# Variants of a minibinder against a Knr4/Smi1-like protein

The target was a Knr4/Smi1-like domain-containing protein from Flavobacteriales.

Target sequence: MSFINTILSKYKCIKRTEKLDFNFKAIEDKIGFELPQDYKDYSIEYDEHEGFIGEEFIRLWSPENLIDWNTDYQIFENLPKTIAIGDNGNGEFIGIQFIENGNYEIILSTYIDLDPEFNIEIGKSFTDFIERLSQGKTWFNEK

Starting binder, the first baseline: MTRFEKMFERFKKVFKDNSDMLDEVKELYEEYKNDREKFYEKVFELAGKVYTALEFIKELRKQ

The two are predicted to dock like this:
């Protein structure tokens, strides 16, 4: 909780003046799984982000846009148990992929050609994803 | 036709009325045809000259 706030502050993520009054039930009903609590806490406390966290440029979207943009990018239609929550400005989305029993991963994948084969695991949780970035990890350095 | 070749055909259709961009897509394909991820990155960058990301993806999906 406070650790991720320290990272977010360091990279100039903007806190909302008031927590967003948002009902995640519509999203969760649409996707068939619960969103991670750490992501939900982040998304109502912080404004949408566009900028670097660590060495990677990322956008993290407002939850108000998730249904429309996932529909318009056809992520819901083409990728099972997946919801995009951001992008890297380079044709790839950052998403939450449900696995089972409340377990999920943060993934990176191309939205130009939607195929689960392109999914890359970039975090075991939203918190872990942010921590990895803060440590200078990138999605392609581990060759 | 492979999935990748079908995607290349769709990119050409998105730019069919813009001969300069169509030529660039063809050049990118010849240069990166063995590196699908890089080709997609370069086409996305090219498309950004005339489309927002969402506009490009919507046009691509129509093809």
């Amino acid at each position: 909780m406070s650790f991720i706030n320290t990272i977010l502050s360091k990279y100039k993520c903007i806190k909302r003046t008031e927590k967003l009054d948002f009902n995640f039930k519509a999203i969760e009903d649409k996707i068939g799984f619960e969103l991670p609590q750490d992501y939900k806490d982040y998304s109502i406390e912080y404004d949408e982000h566009e900028g670097f966290i660590g060495e990677e440029f990322i956008r993290l979207w407002s939850p108000e846009n998730l249904i429309d943009w996932n529909t318009d990018y056809q992520i819901f239609e083409n990728l099972p148990k997946t919801i995009a929550i951001g992008d890297n400005g380079n044709g790839e989305f950052i998403g939450i992929q449900f696995i089972e029993n409340g377990n999920y991963e943060i993934i990176l994948s191309t939205y130009i050609d939607l195929d689960p084969e392109f999914n890359i695991e970039i975090g075991k949780s939203f918190t872990d994803f942010i921590e990895r970035l803060s440590q200078g990890k990138t999605w392609f350095n581990e060759k | 036709m492979t999935r990748f070749e079908k995607m290349f055909e769709r990119f050409k259709k998105v730019f069919k009325d813009n001969s300069d961009m169509l030529d660039e897509v063809k050049e990118l394909y010849e240069e990166y045809k063995n590196d699908r991820e890089k080709f997609y990155e370069k086409v996305f960058e090219l498309a950004g000259k005339v489309y927002t990301a969402l506009e490009f993806i919507k046009e691509l999906r129509k093809q």

All structures and changes in binding described here came from computation, and none was measured.

## 1. E37->R/Y40->M/E45->Q

The E37->R/Y40->M/E45->Q candidate was predicted to bind the target more avidly than the baseline. On binder helix 3, E37 had lacked a stable partner, whereas R37 formed a salt bridge with target E56 and lay against F140. M40 touched target N90, giving up the tyrosine's contacts with I112 and D113. Neither residue at binder position 45 engaged the target consistently. No single swap could be credited, and all three entered the baseline.

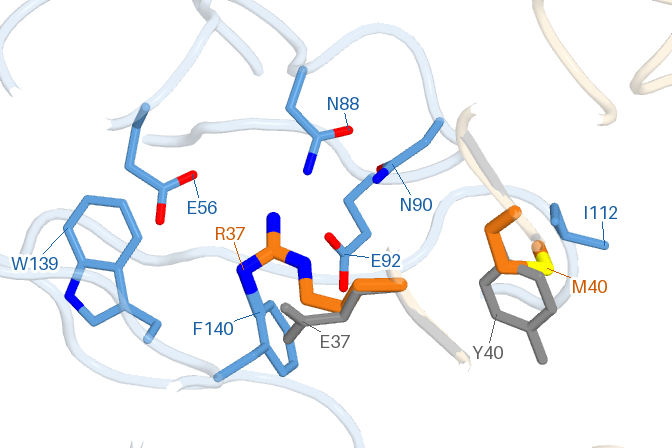
E37->R and Y40->M near target E56, N90, I112 and F140, with the old binder laid onto the new pose, old side chains gray, new ones orange and target residues blue. Only one of the repeated predictions is pictured each time, with dashes for its possible hydrogen bonds; the text counts only contacts that most of the models share.

## 2. F44->S

With F44->S, the binder was expected to grip the target far worse. F44, on binder helix 3, had rested against target N90, G91 and I112. The serine candidate could not be placed reliably, but so small a side chain probably left much of that surface uncovered. The baseline kept F44.

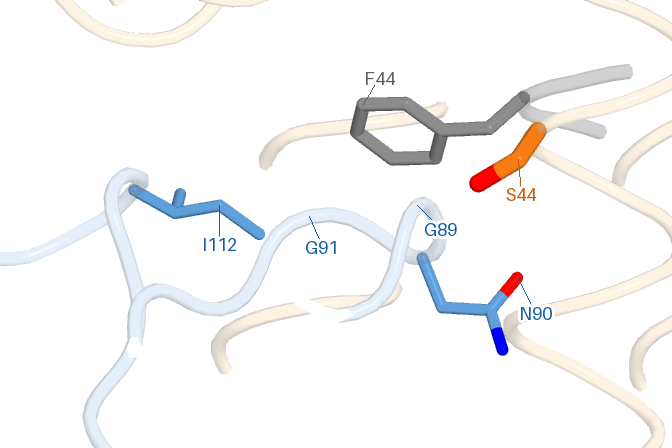
F44->S beside target G89, N90, G91 and I112.

## 3. R10->K

Incorporating R10->K reduced predicted affinity. R10, on binder helix 1, had formed a salt bridge with target D113. Lysine kept the charge but offered less reach and fewer hydrogen-bond donors. That may have mattered, although there was no dependable model of the complex to confirm it. The swap was dropped.

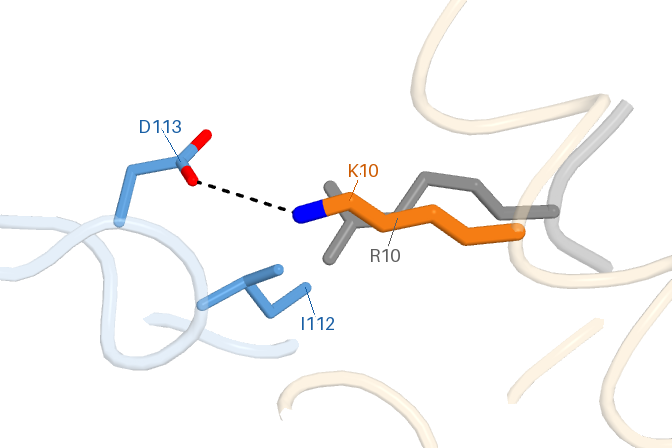
R10->K near target I112 and D113.

## 4. M40->Y

Carrying M40->Y, the binder improved on the baseline in computed binding. In place of methionine's contact with target N90, the tyrosine nestled against I112, D113 and F118 and hydrogen-bonded to D113. Its ring and hydroxyl appeared to suit this partly hydrophobic, partly acidic patch.

The pose also shifted. Binder R3 gained salt bridges with target D113 and D115 and a hydrogen bond to the L114 backbone, while binder R10 and R37 lost their bridges to target D113 and E56. This candidate became the baseline, differing from the start only by E37->R/E45->Q.

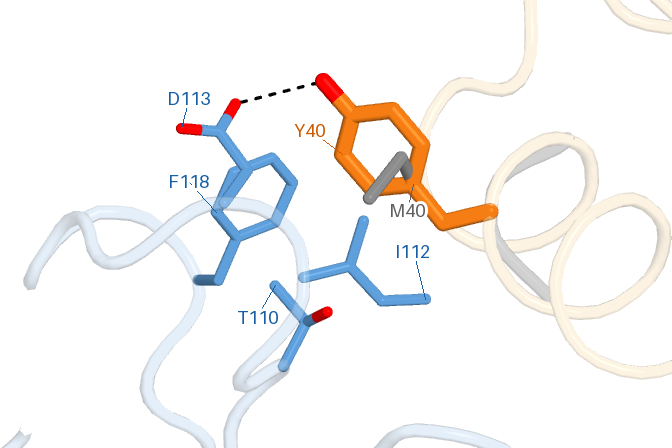
M40->Y among target T110, I112, D113 and F118, with the old binder overlaid on the new pose.

## 5. L54->I/I57->N/R61->V

In the predictions, the L54->I/I57->N/R61->V candidate seemed to bind far less strongly than the baseline. On binder helix 4, I54 still touched target Y73 but lost D72. N57 hydrogen-bonded to the backbone of target D72 and Y73 but gave up hydrophobic contact with Y111 and I112. V61 retained only target Q74, its side chain unable to make arginine's hydrogen bonds to the backbone of Y73, Y111 and I112. Binder A53 settled against target Y73 and Y111, evidently without making up the difference. The swaps' effects could not be separated, and none was kept.

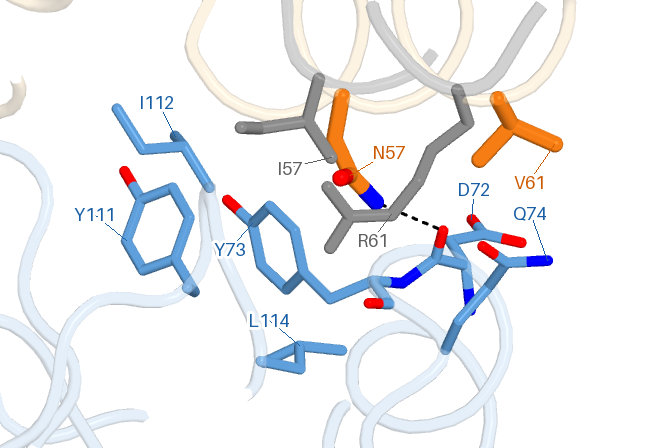
I57->N and R61->V with target D72, Y73, Q74, Y111, I112 and L114.

## 6. Y40->I

Next to the baseline, the Y40->I candidate was predicted to bind far worse. Its position on the target was too uncertain to assign contacts. Isoleucine had neither the flat ring that had met target I112 and F118 nor a hydroxyl for D113, suggesting that hydrophobicity alone was not enough here. Binder Y40 stayed.

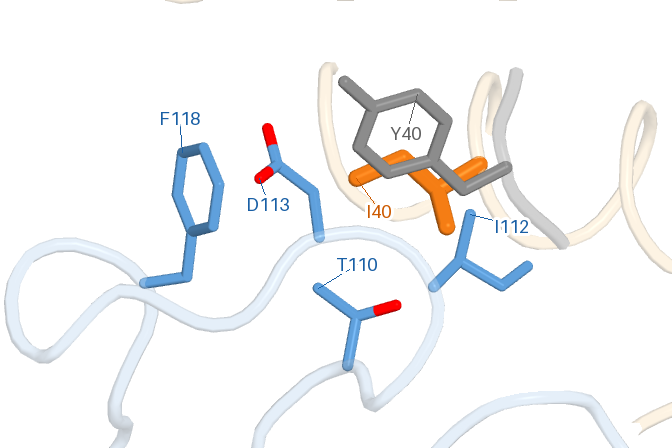
Y40->I near target T110, I112, D113 and F118.

## 7. F44->T

The F44->T candidate was expected to bind less avidly than the baseline. The phenylalanine had spanned two target loops, touching G89, N90 and G91 in one and Y111 and I112 in the other. Threonine reached only N90 and G91. Binder F56 picked up target I112, which apparently did not replace a ring lying across both loops. The swap was discarded.

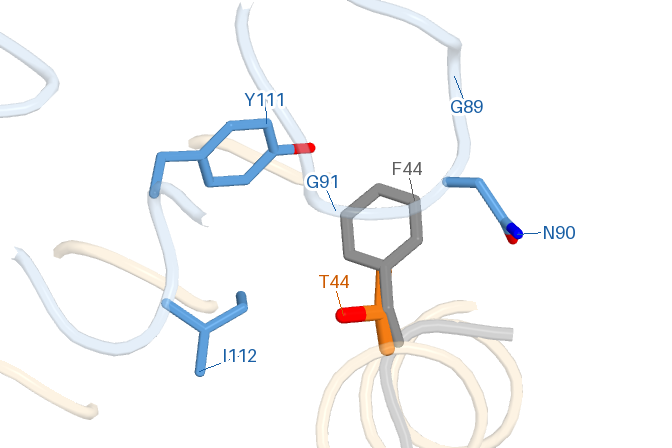
F44->T with target G89, N90, G91, Y111 and I112.

## 8. R61->W

With R61->W, the binder's modelled grip on the target was worse. Tryptophan preserved the packing against target Q74 and L114 but lost the hydrogen bonds to the backbone of Y73, Y111 and I112. This suggested that arginine's ability to donate to several carbonyls mattered beyond its bulk. Although binder R37 gained a hydrogen bond to the target F140 backbone, the baseline kept R61.

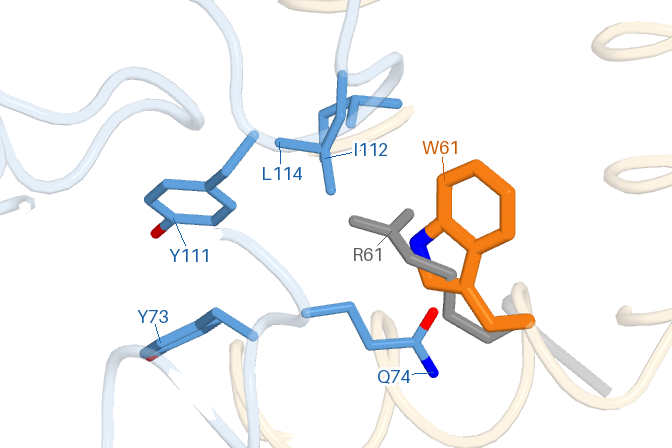
R61->W beside target Y73, Q74, Y111, I112 and L114.

## 9. M7->D

Incorporating M7->D sharply reduced computed affinity. M7, on binder helix 1, had lain against target I112 and D113. Aspartate put a negative charge close to D113, and repulsion plausibly drove the accompanying shift in pose. Binder R3 lost its bonds to target D113, L114 and D115 and moved to T110, while binder R10 met target I112. The swap was not kept.

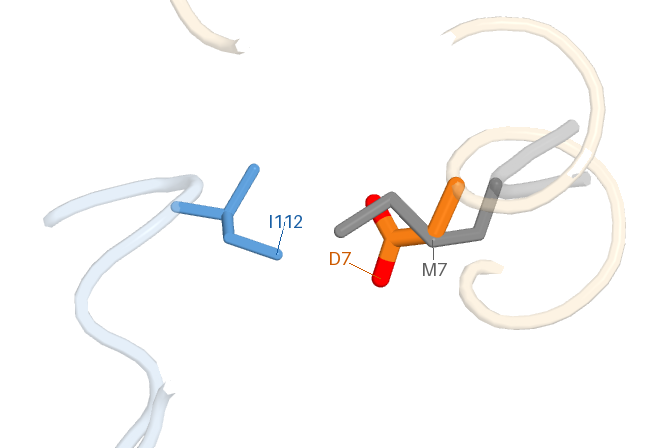
M7->D near target I112, with the old binder superimposed on the new pose.

## 10. F44->D

Carrying F44->D, the binder was greatly impaired in predicted binding relative to the baseline. No trustworthy arrangement of the complex emerged. A short, charged side chain was presumably costly to bury where the ring had covered target G89 to G91, Y111 and I112. Binder F44 was retained.

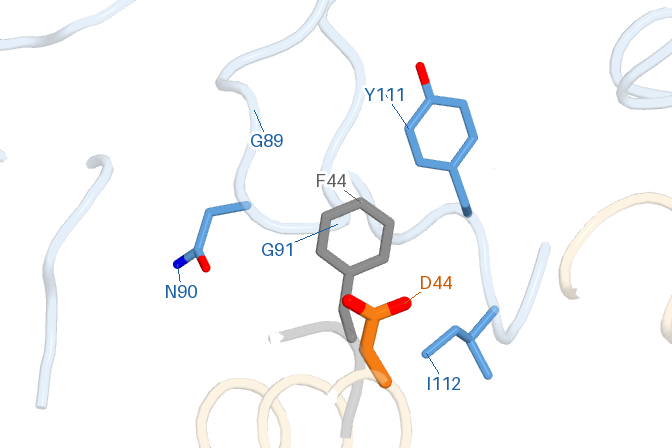
F44->D with target G89, N90, G91, Y111 and I112.

## 11. A53->M

As modelled, the A53->M candidate seemed to bind less strongly than the baseline. A53, on binder helix 4, had only grazed target Y73 and Y111, and methionine made fuller contact with both. However, binder F44 lost target Y111, and binder R61 lost its hydrogen bond to the target Y73 backbone. The added bulk may have displaced more useful interactions. The baseline kept alanine.

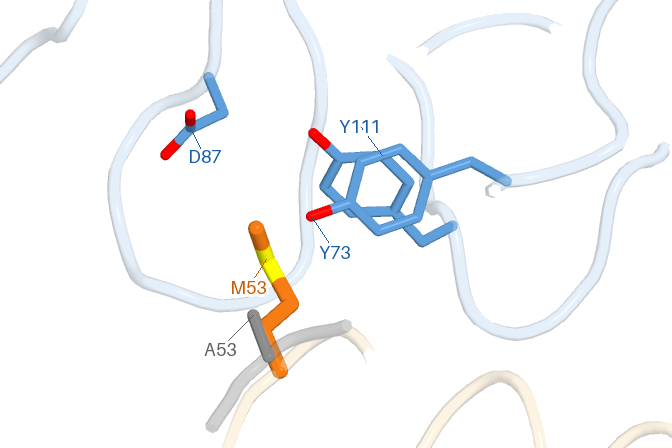
A53->M near target Y73, D87 and Y111.

## 12. R37->Q

Next to the baseline, the R37->Q candidate was computed to bind about equally well. Binder R37 had formed a salt bridge with target E92 and leaned on I120 and F140, whereas glutamine merely brushed E92 and F140. The contacts did not explain why that loss was tolerated. R37 remained in the baseline.

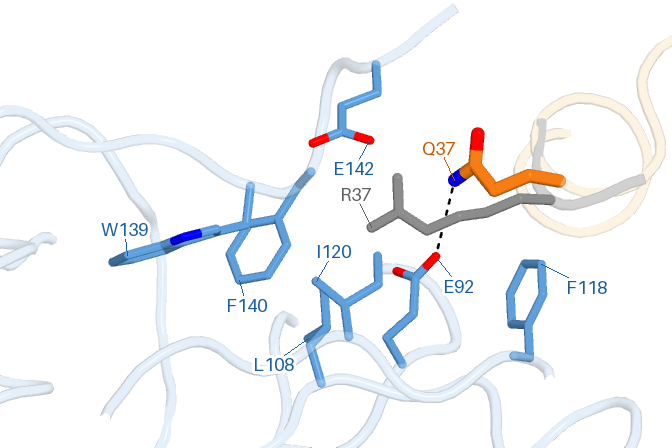
R37->Q among target E92, F118, I120 and F140.

## 13. E41->L

The E41->L candidate was predicted to bind about as well as the baseline. E41, on binder helix 3, had touched and hydrogen-bonded to target N90. Leucine lost the bond but rested against both N90 and E92. Removing a negative charge near the target's glutamate may have offset the loss. The swap was not carried forward.

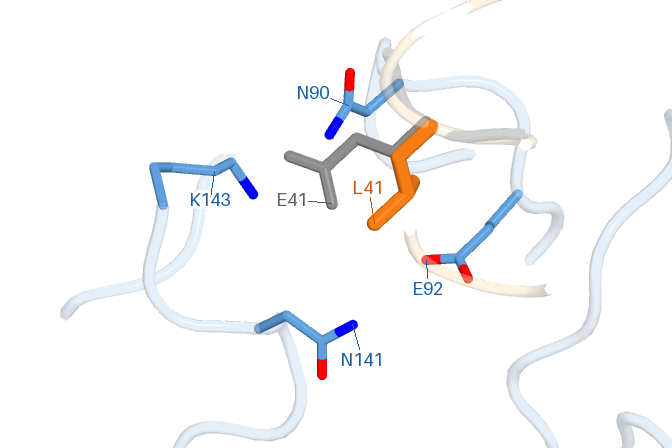
E41->L near target N90, E92, N141 and K143.

## 14. R36->Y

With R36->Y, the binder was expected to grip the target far worse. R36, on binder helix 3, had paired with target E117 and lain against F118. Tyrosine instead hydrogen-bonded to D113. Elsewhere, binder Y40 gained contact with target G91, but binder R3 lost its bonds to target L114 and D115, and binder F11 left target I112. Losing a positive charge beside this acidic stretch may have unsettled helix 1 as well. R36 stayed.

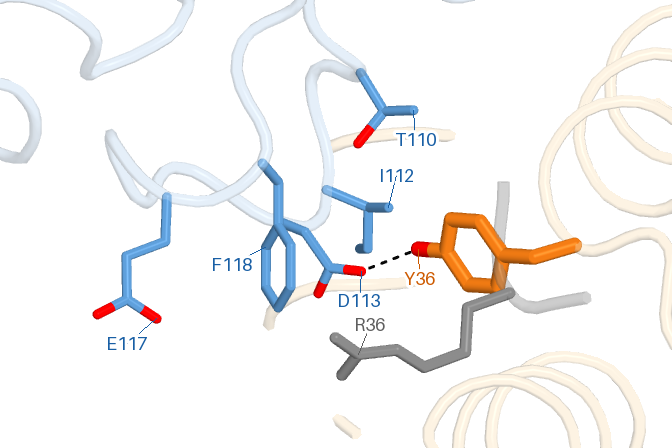
R36->Y with target I112, D113, E117 and F118.

## 15. E41->R

Incorporating E41->R boosted predicted affinity. Arginine gave up the hydrogen bond to target N90 but still lay against it, and added contact with F140 and a salt bridge with E92. Binder R37 released target E92 and hydrogen-bonded to the F118 backbone. Since leucine had removed the acid without benefit, the gain probably came from arginine's positive charge and reach. This candidate became the baseline.

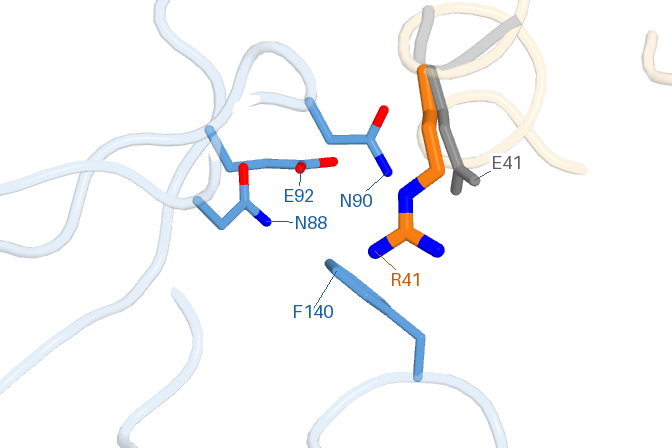
E41->R beside target N88, N90, E92 and F140.

## 16. F44->S

Carrying F44->S, the binder was impaired in computed binding relative to the new baseline. Serine hydrogen-bonded to the target G91 backbone but lost the ring's packing against N90, G91 and I112. Binder A53 and F56 picked up target Y111 and I112, respectively, while binder R37 lost target F140. The penalty was milder than in candidate 2, but a polar bond still seemed a poor substitute for aromatic coverage. F44 was kept.

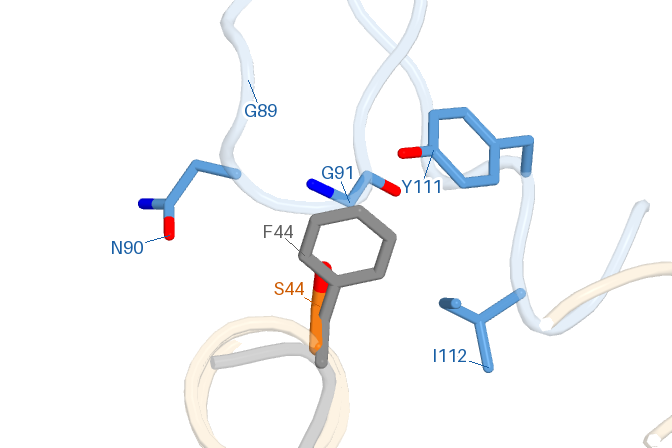
F44->S near target G89, N90, G91, Y111 and I112.

## 17. R36->G

In the predictions, the R36->G candidate appeared to bind far less strongly than the baseline. Here binder R36 had formed a salt bridge with target D113 and touched F118, whereas glycine made no lasting contact and may also have loosened the helix. Binder R3 moved from target L114 and D115 to F118, binder M7 lost target D113, and binder R10 engaged target I112 and D113. As with tyrosine, replacing this arginine rearranged helix 1's contacts. The swap was dropped.

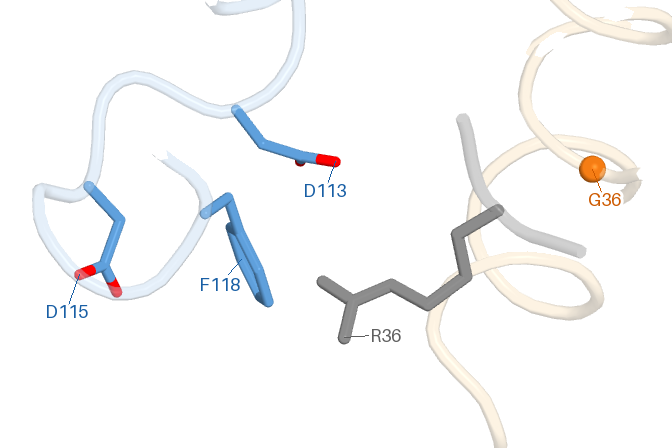
R36->G with target D113, D115 and F118.

## 18. R41->Y/L54->N/R61->S

Next to the baseline, the R41->Y/L54->N/R61->S candidate was predicted to bind far worse. Binder Y41 still touched target N90 and F140 but traded the E92 salt bridge for a hydrogen bond to E142. Binder N54 replaced packing against target D72 and Y73 with a hydrogen bond to Y73. Binder S61 lost all of arginine's hydrogen bonds and scarcely reached target Q74.

Elsewhere, binder M7 and R36 gained target I112 and D115, respectively, and binder Q45 lost its bond to target N90. The decline could not be assigned to any one swap, and none was kept.

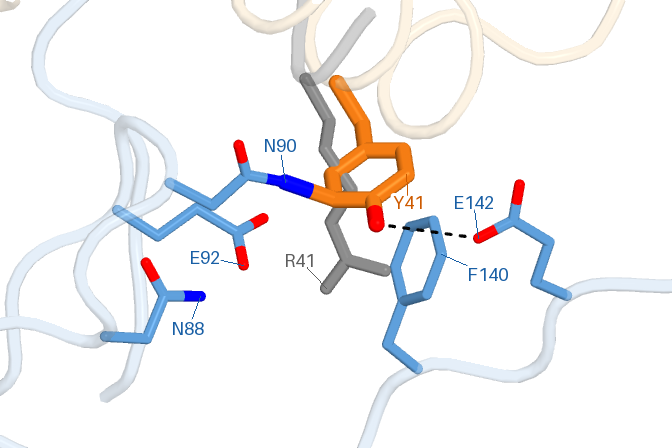
R41->Y near target N90, E92, F140 and E142.

## The best design and what the target favored

Candidate 15, carrying E37->R/E41->R/E45->Q relative to the start, ranked best overall. It was predicted to bind far better than the starting binder, with a confidently modelled interface.

Final sequence: MTRFEKMFERFKKVFKDNSDMLDEVKELYEEYKNDRRKFYRKVFQLAGKVYTALEFIKELRKQ

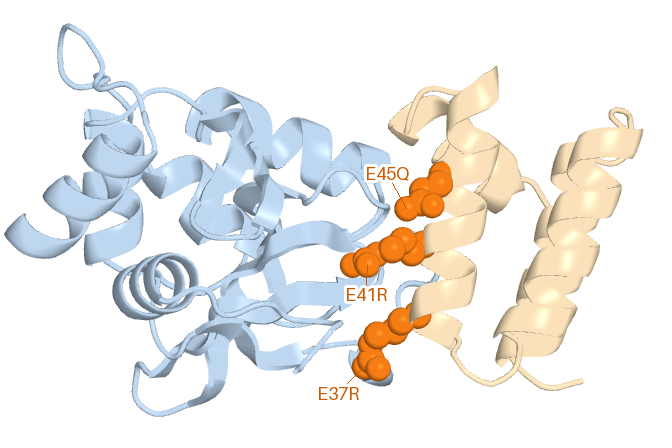
The whole final complex, with the target pale blue, the binder pale orange and side chains that differ from the start as orange spheres.

The predictions favored aromatic side chains around target I112. Binder Y40, whose hydroxyl reached target D113, outranked methionine and isoleucine. Binder F44, spanning target N90, G91 and I112, outranked serine, threonine and aspartate. Hydrophobic binder residues L54 and I57 covered target Y73, although they were changed only in combined swaps.

Around this core, the predictions favored arginine: binder R36 by the acidic stretch from target D113 to E117, binder R41 opposite target E92, and binder R61 bonding to the backbone of target Y73, Y111 and I112. Binder R3 also paired with target D113 and D115 but was never varied, while position 37 tolerated glutamine.

The changes to avoid in the binder were an acid at position 7 beside target D113, a small polar or acidic residue at 44, loss of the tyrosine at 40 or the arginines at 36 and 61, lysine at 10 in the one setting tested, and methionine's extra bulk at 53.